A surface that mixes charged side chains with nonpolar patches poses an awkward chemical problem: a binder has to displace water from both while giving each a suitable partner. The site here, on a PilZ domain-containing protein from Paracoccaceae, was such a surface, rich in arginine and spread over loops, strands and helices. The binder was an 81-residue minibinder that met it with two helices.

Target sequence: MPQMPNEEETRVPLRKSCTLHYPGGILAAETFNISQKGVGIELPSGSQWLNPAAIQSVSIREIGVFDVSVRWKRGTRVGLSFRSQAPAQQTLDSYL

Starting binder: SIILRIIYKILKKEYLKVNKAYDYVDKKMNYVLKKLEELKGEESEEKKILKKIESILTKELEFLEKEMRKLHELMMIVKNQ

In silico complex, binder last:
């Protein structure tokens, strides 16, 4: 089958302003990539106090608001998995 | 233009290859970071080796991200002609 990789897992290297929501407030950040399964987040300097596991949702400029679970943390970067709703394939395709 | 559509397809094919390579390295990095977290607070030769591997994988991810962005930018230039 010549259809690899799965387009749902293909990452688009989008830098979009976003807002992370956690039980103490919100934190402005920026995406560095996005797919139907998740989003990569660049945290601002000085945000090391945030436990990434506390992040409950992300609001991504022009794309939408999504409930998330932390997948990984790498220094100032956090990987988030979409839990129940994800960006529409049509929306992500518009950036390709 | 027929030529621009061909160029776009070539670029997208390379972009998808880089995407796949990124996913592979990303999975290896997740494993390394998980092992480093298990060794938190310890000092060992295993930990030192894993930190070296982490550094190498970080550089590889940075390279692949830059390649992905370059290909994406070229795709958008060609698409918008």
């Amino acid at each position: 089958m010549p259809q690899m990789p799965n387009e749902e897992e293909t990452r688009v290297p989008l830098r979009k302003s976003c807002t992370l929501h956690y039980p103490g407030g919100i934190l402005a950040a920026e995406t560095f990539n996005i797919s139907q399964k998740g989003v990569g987040i660049e945290l601002p300097s000085g945000s090391q106090w945030l436990n990434p596991a506390a992040i409950q949702s992300v609001s991504i400029r022009e794309i939408g608001v999504f409930d998330v679970s932390v997948r990984w943390k790498r220094g100032t970067r956090v990987g988030l998995s979409f839990r129940s709703q994800a960006p529409a394939q049509q929306t992500l395709d518009s950036y390709l | 233009s027929i030529i621009l559509r061909i160029i776009y397809k070539i670029l997208k094919k390379e972009y998808l290859k880089v995407n796949k390579a990124y996913d592979y390295v990303d999975k290896k990095m997740n494993y390394v970071l998980k092992k480093l977290e298990e060794l938190k607070g310890e000092e060992s030769e295993e930990k030192k080796i894993l930190k070296k591997i982490e550094s190498i994988l970080t550089k590889e991810l940075e390279f692949l991200e830059k390649e992905m962005r370059k290909l994406h930018e070229l795709m958008m230039i060609v698409k918008n002609q």

All structures and effects on binding described here were computed, and none was measured in a laboratory. Each step mutated the template, meaning the best design up to that point.

## Step 1: L33E

Binder Leu33, in helix 1, rested against target Arg74. In silico, L33E raised affinity and became the template. The glutamate formed a salt bridge with Arg74, so the gain probably came from pairing a charge that leucine could only lie beside.

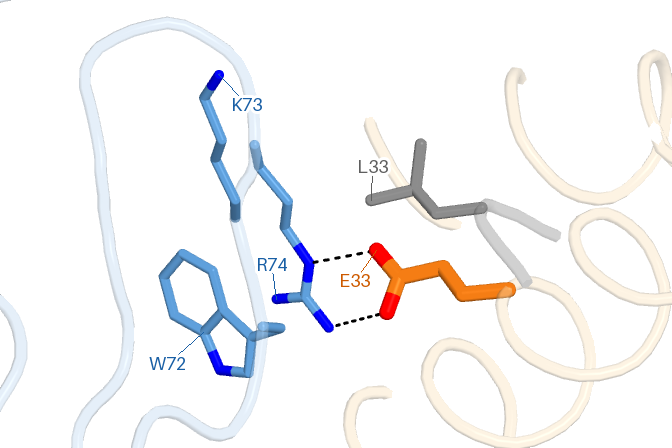
L33E near target Trp72, Lys73 and Arg74, with the old side chain gray, the new one orange and target residues blue. Only one of the repeated predictions is pictured each time, with dashes for its possible hydrogen bonds; the discussion ignores those that don't recur across predictions.

## Step 2: D26E/E65D

Binder Asp26, in helix 1, formed salt bridges with target Arg11, Arg71 and Arg74, while Glu65 in helix 2 paired with target Arg77. With D26E/E65D applied, predicted binding fell sharply, and the pair was dropped. Asp65 kept its partner, whereas Glu26 lost Arg74 and hydrogen-bonded to target Trp72. The longer acid may have fitted the arginine cluster poorly, although neither mutation was tested alone.

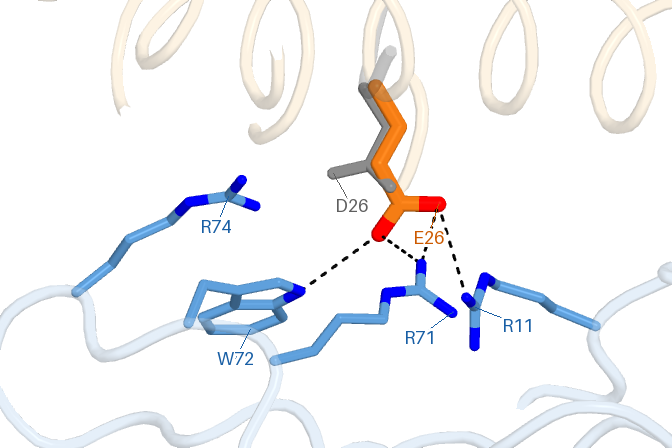
D26E with target Arg11, Arg71, Trp72 and Arg74.

## Step 3: N30D

Binder Asn30, in helix 1, hydrogen-bonded to target Arg74. The prediction classed N30D as affinity-enhancing, and it joined the template. Aspartate formed salt bridges with both Arg71 and Arg74, presumably helping by adding a complementary charge with almost no change of shape.

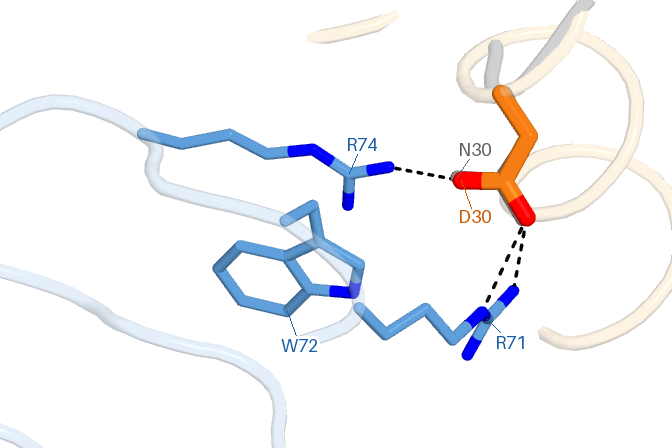
N30D with target Arg71, Trp72 and Arg74.

## Step 4: E33K

Binder Glu33 was paired with target Arg74. Introducing E33K greatly decreased predicted affinity, and the template kept glutamate. The complex could not be modelled reliably, so its contacts were unknown. Repulsion between lysine and this basic patch was a likely cause.

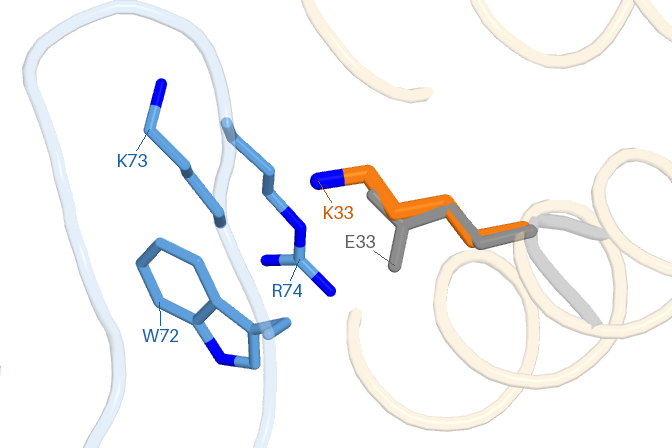
E33K, overlaid on the earlier pose, with target Trp72, Lys73 and Arg74.

## Step 5: D23N

Binder Asp23, in helix 1, paired with target Arg11 but also lay near the like-charged target Glu9. In silico, D23N left affinity about the same and was not adopted. Asparagine gave up the salt bridge and hydrogen-bonded to the Glu9 backbone. That bond and the relief of repulsion may have offset the loss.

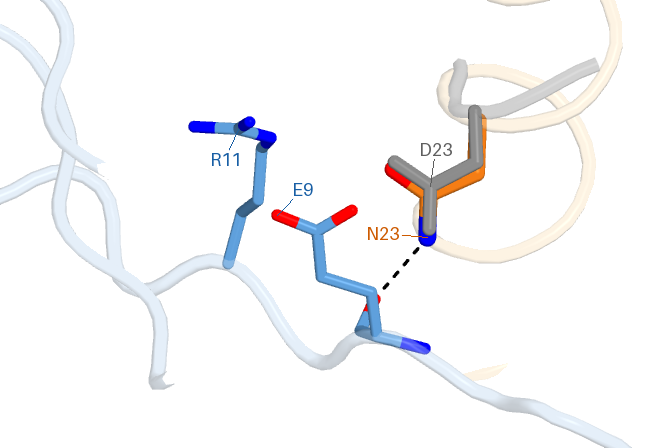
D23N with target Glu9 and Arg11.

## Step 6: I2K/R69V

In helix 1, binder Ile2 had no lasting target contact. In helix 2, Arg69 hydrogen-bonded to the backbones of target Pro13 and Phe32 and lay against Pro13 and Arg15, despite the latter's like charge. With I2K/R69V, modelled binding went down, so neither was kept. Lys2 made no lasting contact either, and Val69 touched only Pro13. The missing hydrogen bonds were a plausible cause, though I2K could have contributed.

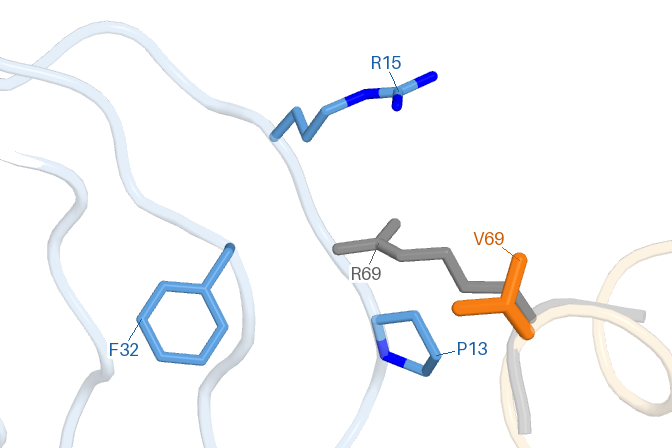
R69V with target Pro13, Arg15 and Phe32.

## Step 7: K28I

Binder Lys28, in helix 1, did not consistently touch the target. K28I was predicted to be affinity-reducing and was set aside. Isoleucine found no partner either. Elsewhere, binder Met68 left target Pro13 and binder Glu65 met target Phe32, but these shifts offered no clear explanation.

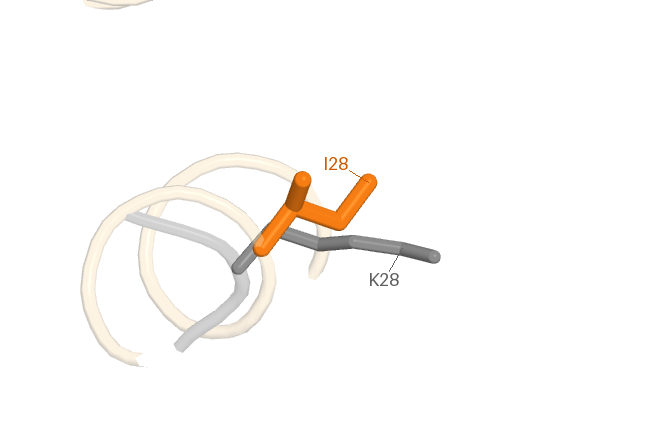
K28I, with no target residue near enough to draw.

## Step 8: A21I

Binder Ala21, also in helix 1, had no regular partner on the target. Introducing A21I decreased computed affinity, and alanine stayed. Isoleucine added no contact, and binder Met68 again left target Pro13. The extra bulk may have disturbed the binder's own packing, but the contacts did not settle this.

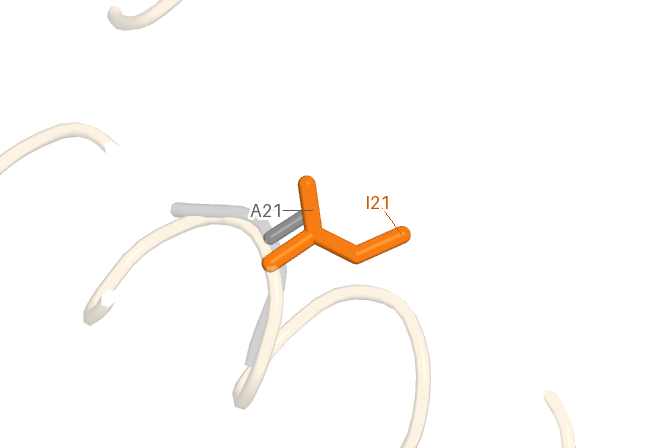
A21I, with no target residue in drawing range.

## Step 9: Y15F/L33Y on the original sequence, or Y15F/E33Y on the template

In helix 1, binder Tyr15 lay against target Pro13 and Leu96 and hydrogen-bonded to the Arg11 backbone, while Glu33 paired with target Arg74. In silico, Y15F/E33Y raised affinity, and both entered the template, alongside Asp30.

Phe15 kept the nonpolar contacts without the hydrogen bond, Tyr33 lay against Arg74, and binder Asp26 gained a backbone hydrogen bond to Arg74. Aromatic rings pair well with arginine, and with Asp30 supplying charge nearby, a ring may have served as well as an acid. Neither mutation could be credited alone. Binder Met68 lost its contact here too, which weakened that loss as an explanation for earlier results.

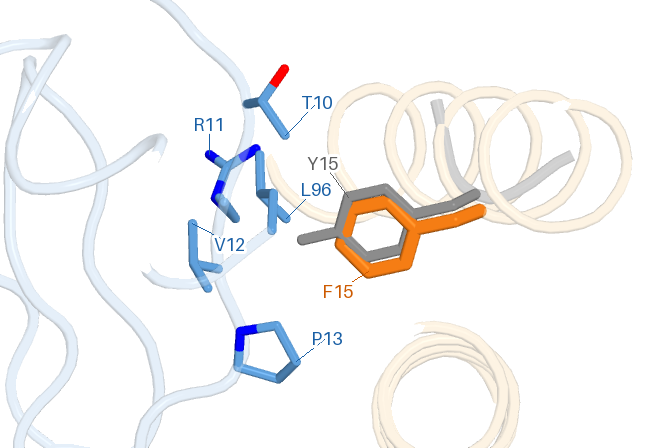
Y15F with target Arg11, Pro13 and Leu96.

## Step 10: N19Y

Binder Asn19, in helix 1, sat against target Thr10 and Arg11 and hydrogen-bonded to the Arg11 backbone. When N19Y was applied, predicted binding dropped steeply, and it was discarded. Tyrosine kept those contacts and added a bond to the target's Glu9 backbone. However, binder Tyr8 and Phe15, which had both touched target Leu96, lost hold of it, suggesting that the larger ring shifted the helix.

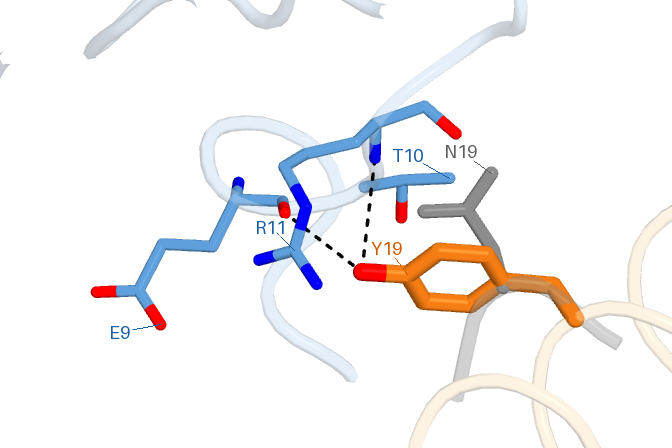
N19Y with target Glu9, Thr10 and Arg11.

## Step 11: Y22L/E65K

Binder Tyr22, in helix 1, lay against target Arg11, and Glu65 in helix 2 paired with target Arg77. The prediction classed Y22L/E65K as strongly affinity-reducing, and the template stood. No trustworthy binding arrangement emerged. Removing a ring from one arginine or facing the other with lysine could each have been responsible.

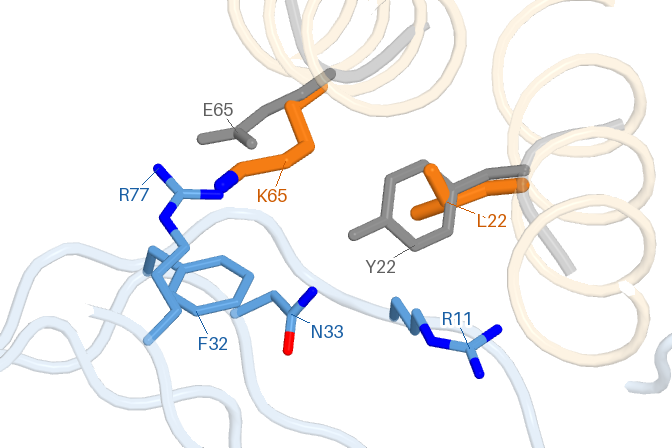
Y22L/E65K, overlaid on the earlier pose, with target Arg11, Phe32, Asn33 and Arg77.

## Step 12: D23F

Binder Asp23 still formed its salt bridge with target Arg11. Introducing D23F greatly decreased modelled affinity, so it was not retained. Phenylalanine reached target Pro5 instead, while binder Tyr8 and Phe15 lost target Leu96. Since asparagine had been tolerated, bulk or loss of polarity seemed a likelier cause than loss of charge.

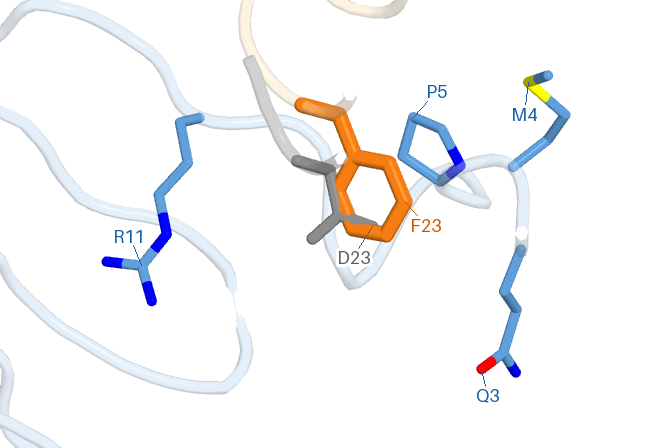
D23F with target Met4, Pro5 and Arg11.

## Step 13: M29L

Binder Met29, in helix 1, rested on target Arg74. In silico, M29L lowered affinity by a wide margin, and methionine remained. Leucine still touched Arg74, although binder Tyr8 stopped packing against target Leu96. These modest changes did not explain so large an effect; perhaps a flexible, unbranched chain fitted better.

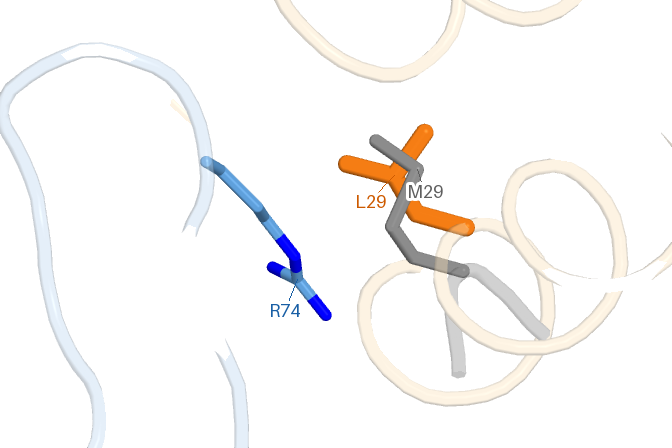
M29L with target Arg74.

## Step 14: F15Y/D30L

Binder Phe15 touched target Pro13 and Leu96, and Asp30 paired with target Arg71 and Arg74. With F15Y/D30L, predicted binding stayed roughly flat, and the template was unchanged.

Tyr15 regained the bond to the target's Arg11 backbone, and Leu30 lay against Arg71 without salt bridges. Binder Asp26 lost its Arg11 salt bridge and its backbone bond to Arg74, but it and Met29 engaged target Trp72, while binder Tyr22 bonded to target Asn33. Gains and losses apparently balanced, so an acid at position 30 was not indispensable.

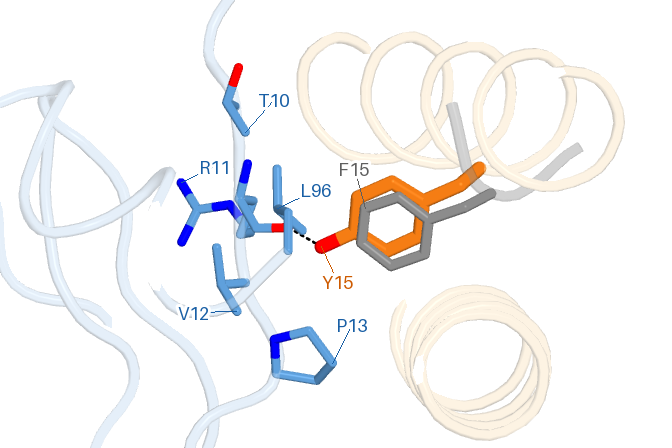
F15Y with target Arg11, Pro13 and Leu96.

## Step 15: R69L

Binder Arg69 hydrogen-bonded from helix 2 to the backbones of target Pro13 and Phe32. R69L was computed to be affinity-reducing and was left out. Like valine earlier, leucine touched only Pro13, and binder His72 also lost target Val12. Arginine's backbone bonds therefore seemed to outweigh any repulsion from target Arg15.

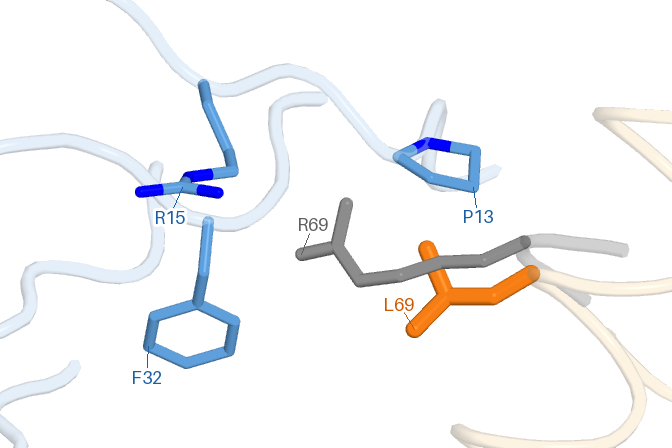
R69L with target Pro13, Arg15 and Phe32.

## Step 16: K12I/K20M

In helix 1, binder Lys12 paired with target Glu7, while Lys20 had no persistent contact. Introducing K12I/K20M sharply decreased predicted affinity, and both lysines stayed. Ile12 traded the salt bridge for packing against target Met4 and Pro5, and Met20 found no partner. Binder Arg69 also lost its bond to target Pro13. The new packing may have been a poor exchange, but the two mutations were not separated.

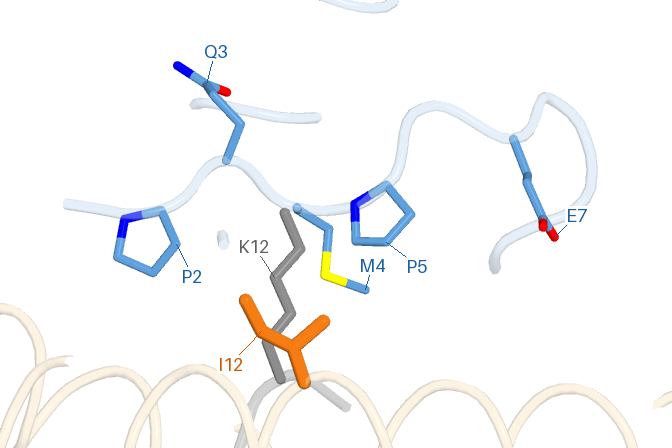
K12I with target Met4, Pro5 and Glu7.

## Step 17: D23E/M29Q

Binder Asp23 paired with target Arg11, and Met29 rested on target Arg74. In silico, D23E/M29Q lowered affinity severely and was not carried forward. The modelled complex was too uncertain to assign contacts. Both positions had proved sensitive before, so either mutation might have been responsible.

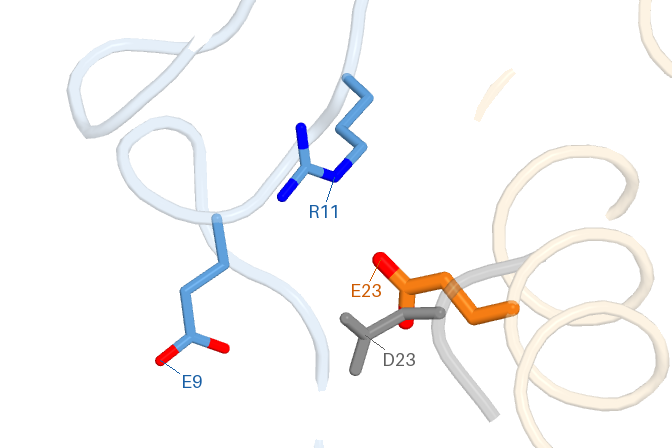
D23E with target Glu9 and Arg11.

## What the predictions favored

The best design was the template from step 9, which differed from the start by Y15F/N30D/L33Y. It was predicted to bind far better than the starting binder, with a confidently modelled interface.

Final binder: SIILRIIYKILKKEFLKVNKAYDYVDKKMDYVYKKLEELKGEESEEKKILKKIESILTKELEFLEKEMRKLHELMMIVKNQ

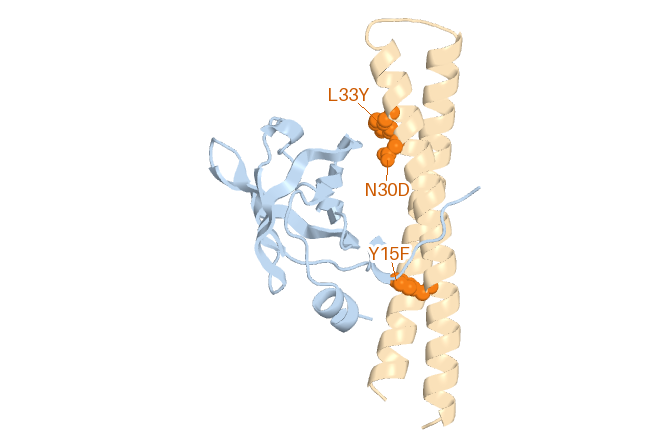
The final complex, with the target pale blue, the binder pale orange and side chains that differ from the start as orange spheres.

The predictions favored acids and aromatic rings facing the target's arginines. Binder Asp26 sat among target Arg11, Arg71 and Arg74, supported by Asp30, while Tyr22 lay against Arg11 and Glu65 paired with Arg77. Beside Arg74, binder position 29 did best with methionine, and position 33 accepted glutamate or tyrosine.

Along the target's loop from Glu9 to Pro13, the models preferred small polar side chains at binder positions 19 and 23, an aromatic ring at 15, and arginine at 69 to reach the backbone. Binder Lys12 paired with target Glu7. Binder Tyr8, Phe15, His72, Met76 and Lys79 together held target Tyr95 and Leu96, although of these only position 15 was varied.

The predictions argued against lysine facing the basic patch, bulky rings at binder positions 19 and 23, aliphatic replacements for Arg69, and isoleucine at 21 or 28. Even conservative swaps such as M29L and D26E/E65D were costly in the models, so a side chain's shape appeared to matter alongside its charge.